Substitutions in a minibinder against 6-carboxy-5,6,7,8-tetrahydropterin synthase

The target is 6-carboxy-5,6,7,8-tetrahydropterin synthase.

Target sequence: MVPSSMTAPTAPRRDDSRGGRLDLTRPDIGFSAAHFSMIEGKSERLHGHNYRVALRAWGRVGEDGTLVDFGALKNALRAECAELDERVLLPGTSDTVTVRVDGDAVEAREATRRYVFPRDDVRILPIANTTCECLAAHLLARTRARLAELPVRLEVTVEELPGQSATMGE

Starting binder sequence: MARVKSVTSEELSEKRVKLTLTKDNGKKAEFEVAKRVSKLFKSTTNFYSDRGLTAKEIVEELKKIFVVKPVKEEN

Backbone model:
Amino acid sequence: MVPSSMTAPTAPRRDDSRGGRLDLTRPDIGFSAAHFSMIEGKSERLHGHNYRVALRAWGRVGEDGTLVDFGALKNALRAECAELDERVLLPGTSDTVTVRVDGDAVEAREATRRYVFPRDDVRILPIANTTCECLAAHLLARTRARLAELPVRLEVTVEELPGQSATMGE
Amino acid sequence: MARVKSVTSEELSEKRVKLTLTKDNGKKAEFEVAKRVSKLFKSTTNFYSDRGLTAKEIVEELKKIFVVKPVKEEN
Repeated sequence: MVPSSMTAPTAPRRDDSRGGRLDLTRPDIGFSAAHFSMIEGKSERLHGHNYRVALRAWGRVGEDGTLVDFGALKNALRAECAELDERVLLPGTSDTVTVRVDGDAVEAREATRRYVFPRDDVRILPIANTTCECLAAHLLARTRARLAELPVRLEVTVEELPGQSATMGE
Repeated sequence: MARVKSVTSEELSEKRVKLTLTKDNGKKAEFEVAKRVSKLFKSTTNFYSDRGLTAKEIVEELKKIFVVKPVKEEN
């Protein structure tokens, strides 16, 4: 495992032995979704992944020997993954994909492609592209919101295929 | 059903902010949240508003995501 010291805090201010990292890398945390990304000006064909999602948290180990409750991290991450699970993910702030809700349907248009989905099958996200890096940033922001008071720095990894992932951090 | 016209923030302390959703009927909903998430709270509000959600729907969604203490809500 590559040590976190390459990207970790430069130093704890008072007690170096009290800085730490928790890794929530359980293989059963994730979601299955369909999407297409814009890559180099071209849209992919609609396809799907069984995404795996990991969360890391850095903070001080308290005097009682604890940094943060794994249960809190797990619950927050699973809740956000559940919002994406079994959905078609669409980029709601894209410059190139137009997403329009029309009654019981959602239309996604790109230059030469048009898709229409049942409204309930879709999750329209506040991201410009449904790439791993944008999904990781989205999950990071949402997980932070759920864990607003937790005195840790957070990092999220989204893996779309074994060995192919993106990581976004605070 | 009222729509959100604007969302503004006011610092309460170094770590807490008050966010005010002003509705197009003139009424307001106010929330206290951690300062570190206030920018996301505002951008999330604006995103849902741009997608056509009503103020009531937006408040419901925000409460699912953010840990908030309601200061004042006017329907």

All structures and effects described here are computed predictions that no measurement has verified.

Step 1. Predicted effect on affinity, F to W at position 47: strongly detrimental. F47, in the binder's first helix, rests against a target patch formed by G92, T93, I124, L125 and P126. The variant cannot be placed reliably on the target, so its contacts are unknown, but the larger indole may fit this patch poorly. The starting design remains the baseline.

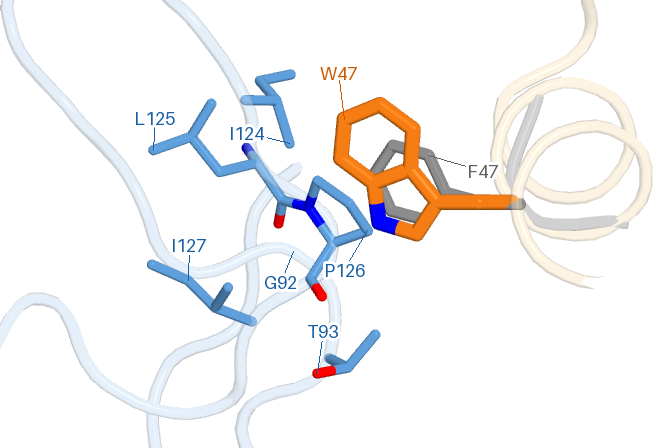
F to W at position 47, laid onto the earlier design's pose, with the old side chain gray, the new one orange, and target residues including G92, I124 and P126 blue. Each close-up shows one of several predicted models, with close polar atoms joined by dashes; only those that persist from model to model count as bonds in the text.

Step 2. Model output for R to N at position 36: greatly impaired binding to the target. From a binder loop, R36 lies against target R144 and A148 and hydrogen bonds to the backbone of A148 and L150, despite the like charge on R144. No dependable complex emerges with asparagine, which is probably too short to reproduce these bonds. R36 stays.

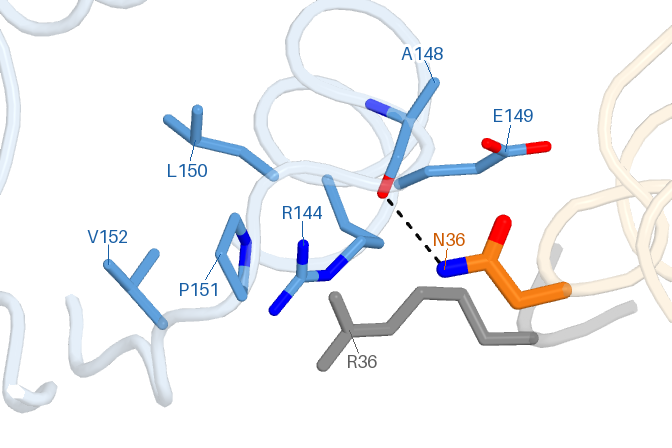
R to N at position 36, with target R144, A148 and L150.

Step 3. With A to V at position 34, the predicted hold of the binder on the target loosens sharply. A34, in the binder's third strand, only grazes target loop residues A148 and E149. The variant's placement is uncertain, and such light contacts do not explain the loss, although a branched side chain may lack room here. A34 is retained.

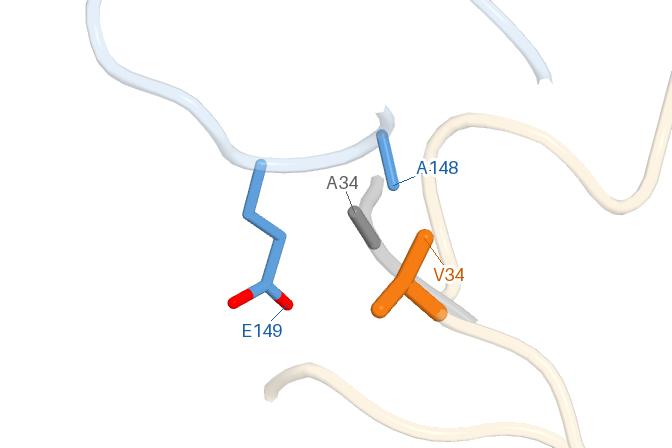
A to V at position 34, with target A148 and E149.

Step 4. In the variant with R to P at position 36, the binder's modelled hold on the target is much weaker. Again no trustworthy arrangement is found. Proline has no side-chain donor to replace the arginine's bonds to the backbone of target A148 and L150, and it may also constrain the binder loop. The baseline is unchanged.

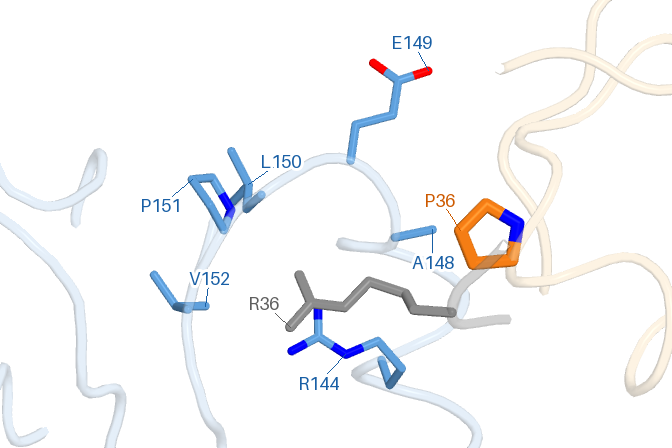
R to P at position 36, with target R144, A148 and L150.

Step 5. Predicted effect on affinity, R to I at position 51: beneficial. R51, one helical turn from binder F47, hydrogen bonds to the backbone of target V99 and leans on target I124. Isoleucine gives up the hydrogen bond and keeps the I124 contact. A compact nonpolar side chain plausibly suits that hydrophobic neighbor better than a flexible, charged one. The I51 design becomes the baseline.

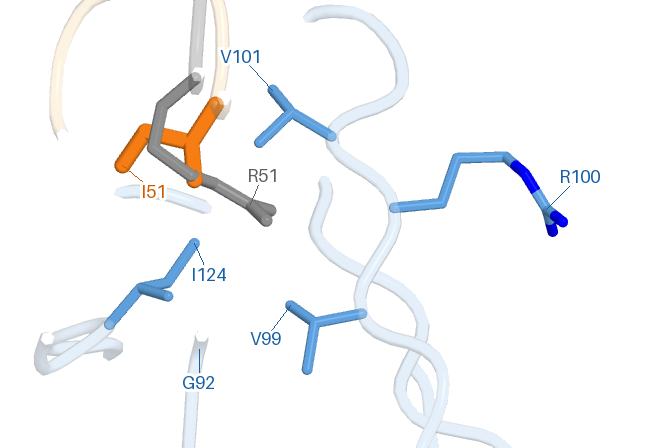
R to I at position 51, with target V99, V101 and I124.

Step 6. Model output for F to W at position 47, now alongside I51: greatly impaired binding to the target. This time the contacts can be read. Tryptophan still meets target G92, I124, L125 and P126 and adds a hydrogen bond to the I124 backbone, but it loses T93. The new bond apparently cannot compensate for a poorer match in shape, and F47 stays.

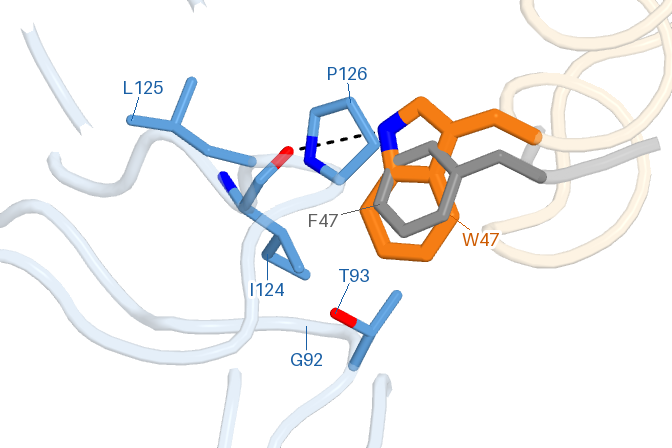
F to W at position 47, with target G92, T93 and I124 to P126.

Step 7. With Y to H at position 48, the binder's hold on the target is expected to loosen greatly. Y48, in the first helix, makes only marginal contact with target R142, and the histidine variant has no well-defined position on the target. The contacts leave this loss unexplained; the tyrosine may instead support the binder's own fold. The substitution is dropped.

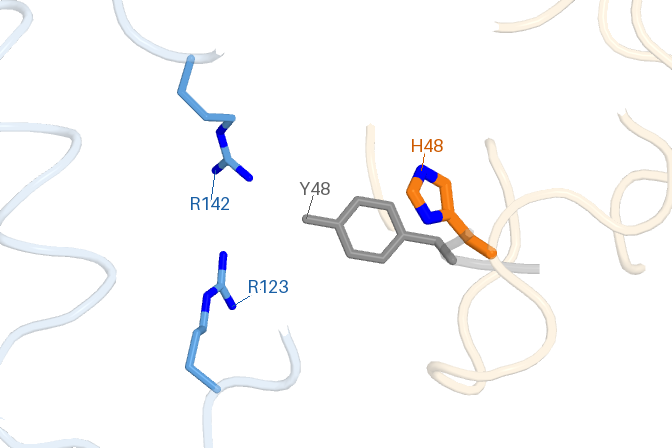
Y to H at position 48, laid onto the earlier design's pose, with target R123 and R142.

Step 8. In the variant with F to L at position 47, the binder's predicted hold is much weaker. Leucine is hydrophobic but lacks the flat ring that spans the target patch from G92 and T93 to P126. The complex is too uncertain to show new contacts, but hydrophobicity alone seems insufficient here. The baseline keeps F47.

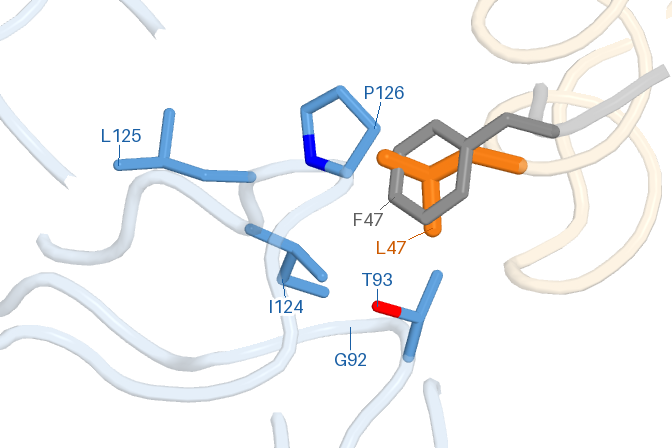
F to L at position 47, with target G92, T93 and I124 to P126.

Step 9. Expected effect on affinity, F to V at position 47: strongly detrimental. Valine is smaller still and likewise yields no reliable complex. It probably cannot reach across the surface that phenylalanine covers, and its branching near the backbone is less suited to a helix. It is not carried forward.

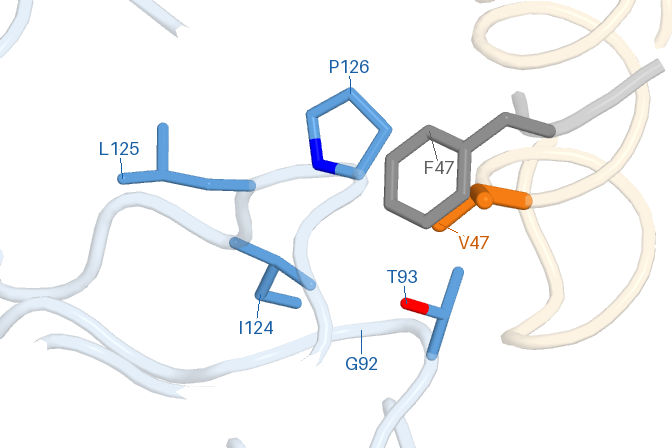
F to V at position 47, with target G92, T93 and I124 to P126.

Step 10. Model output for R to D at position 36: greatly impaired binding to the target. In the current baseline, R36 lies along target R144 and bonds to the backbone of A148 and L150. Aspartate merely brushes A148 and forms no salt bridge with R144, despite its opposite charge. Reach and hydrogen bond donation appear to matter more than charge matching, and R36 is kept.

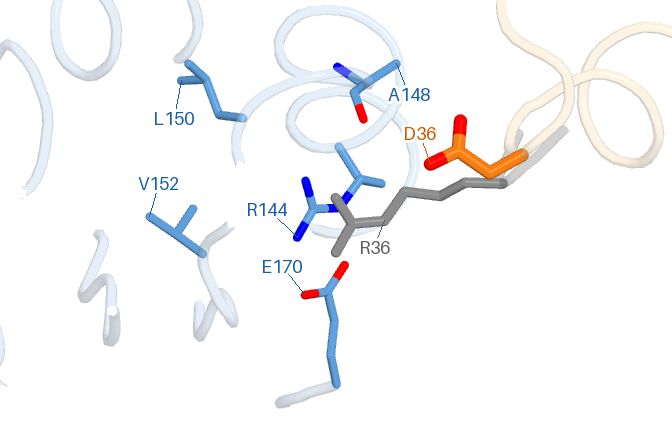
R to D at position 36, with target R144, A148 and L150.

Step 11. With R to L at position 36, the computed hold of the binder loosens markedly. Leucine settles against target A148 and E149, but the R144 contact and the hydrogen bonds to the target backbone disappear. Elsewhere, binder K64 comes close to the like charge of target R123. Nonpolar contact seems a poor replacement for the arginine's bonds, and the baseline stands.

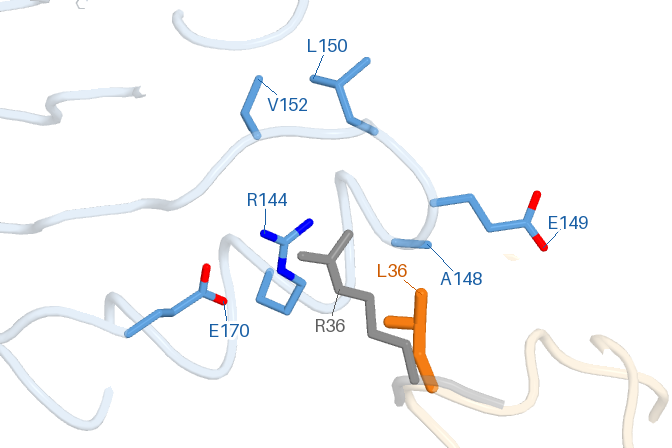
R to L at position 36, with target R144 and A148 to L150.

Step 12. In the variant with N to E at position 46, the binder's predicted hold on the target is stronger. Neither side chain makes a persistent target contact from this position in the first helix. Elsewhere, binder K64 gains a salt bridge with target E83, and binder I65 gains contact with target R146. The benefit is presumably indirect, perhaps because glutamate favors a helix more than asparagine does. E46 joins I51 in the baseline.

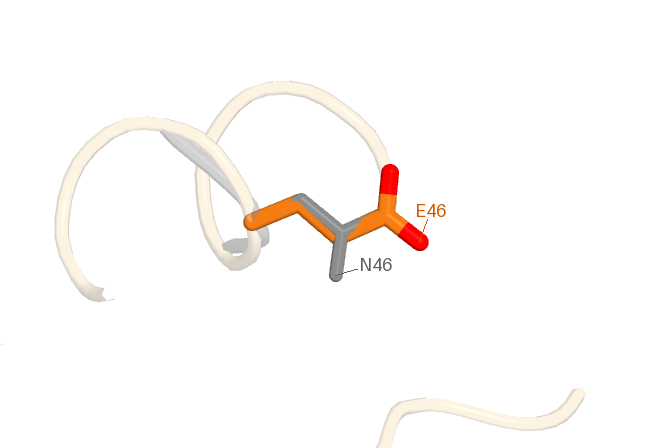
N to E at position 46, with no target residue near enough to be drawn.

Step 13. Predicted effect on affinity, E to D at position 57: detrimental. E57, in the binder's second helix, forms a salt bridge with target R119. Aspartate has the same charge but is one methylene shorter and hardly reaches R119, which likely accounts for the loss. Binder I65 also loses its contact with target R146, while binder R36 adds a hydrogen bond to the backbone of target V152. E57 is retained.

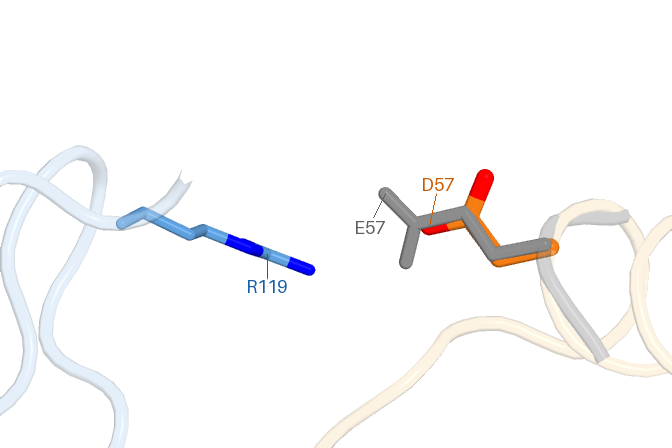
E to D at position 57, with target R119.

Step 14. Model output for I to G at position 65: improved binding to the target. I65, in the second helix, sits against target R142 and R146 and shares a backbone-to-backbone hydrogen bond with R146. Glycine gives up these contacts, and its backbone hydrogen bonds to R142 instead. Removing the bulky side chain may let the main chain settle more favorably against these arginines. G65 enters the baseline.

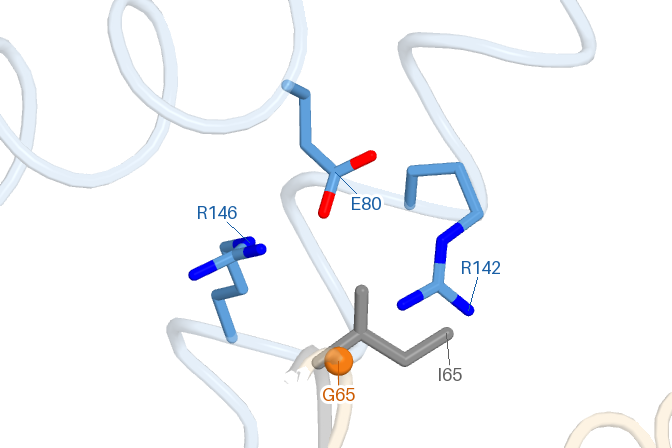
I to G at position 65, with target E80, R142 and R146.

Step 15. With F to L at position 47, now on the baseline carrying E46, I51 and G65, the predicted hold loosens sharply. Leucine touches target G92 and P126 but loses T93, I124 and L125, while binder R36 regains contact with target A148. The reduced coverage supports the inference that this patch needs a ring of phenylalanine's size. F47 stays.

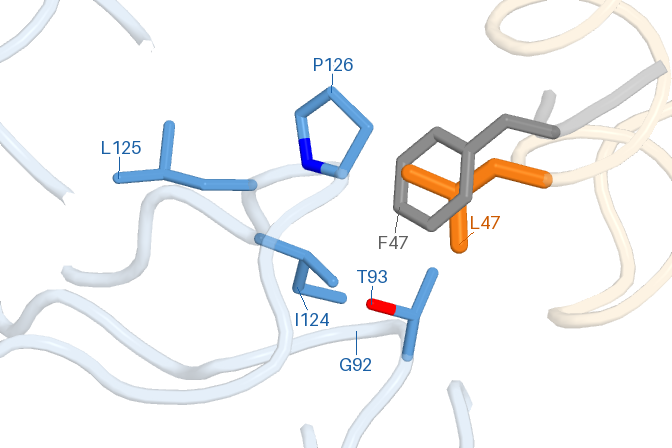
F to L at position 47, with target G92, T93 and I124 to P126.

Step 16. In the variant with F to L at position 66, the binder's modelled hold is much weaker. F66, in a loop after the second helix, covers target A145, whereas leucine makes no lasting target contact. Binder V37 and F41 now meet A145, and binder R36 meets A148. The backbone hydrogen bonds from binder K64 to target R146 and from binder G65 to target R142 are lost, as is the like-charge approach of binder E61 to target E83. The ring probably helps seat this whole segment, and F66 is kept.

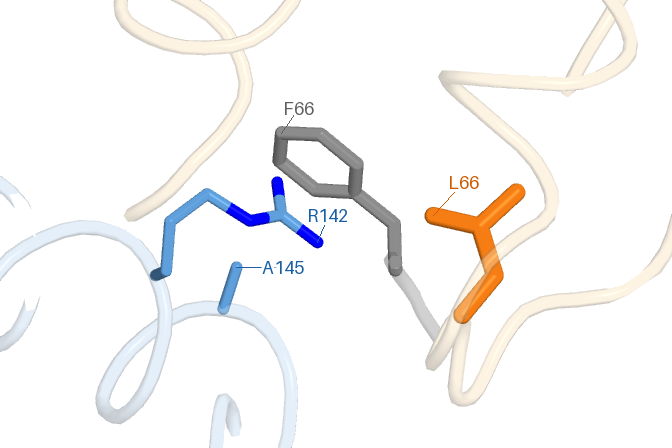
F to L at position 66, with target R142 and A145.

The best design is the one from step 14, which combines N to E at position 46, R to I at position 51 and I to G at position 65. It is predicted to bind far better than the starting design, and its interface is modelled with confidence.

Final binder sequence: MARVKSVTSEELSEKRVKLTLTKDNGKKAEFEVAKRVSKLFKSTTEFYSDIGLTAKEIVEELKKGFVVKPVKEEN

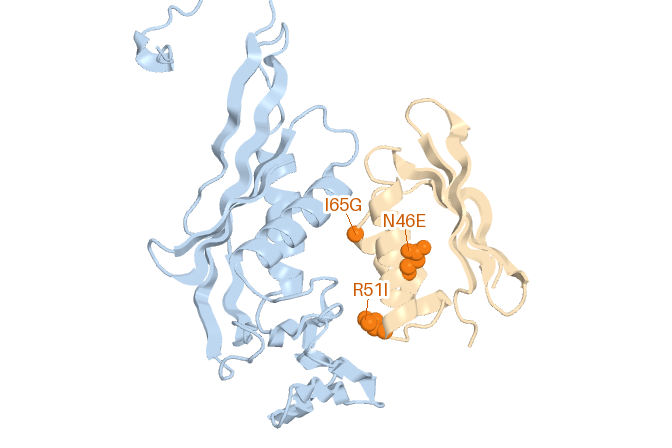
The whole final complex, with the target pale blue, the binder pale orange, and the side chains that differ from the start as orange spheres.

Against this target, the predictions favor phenylalanine at binder position 47, covering target G92, T93 and I124 to P126, with nonpolar isoleucine at 51 beside I124. They favor arginine at 36, long enough to lie along target R144 and bond to the L150 backbone. They also favor phenylalanine at 66 over target A145, preceded by a glycine at 65 whose backbone bonds to R142. Binder V37 and L40 add nonpolar contact with target R144 and A141, and binder R16, E61 and K64 form salt bridges with target E149, R123 and E83, respectively, although none of these binder positions is varied.

Glutamate is preferred at 46, apparently for indirect reasons, and over aspartate at 57, although the R119 salt bridge is not among the final design's contacts. The predictions disfavor tryptophan, leucine or valine at 47, asparagine, proline, aspartate or leucine at 36, and leucine at 66. They also disfavor valine at 34 and histidine at 48, where the original alanine and tyrosine matter more than their light contacts suggest.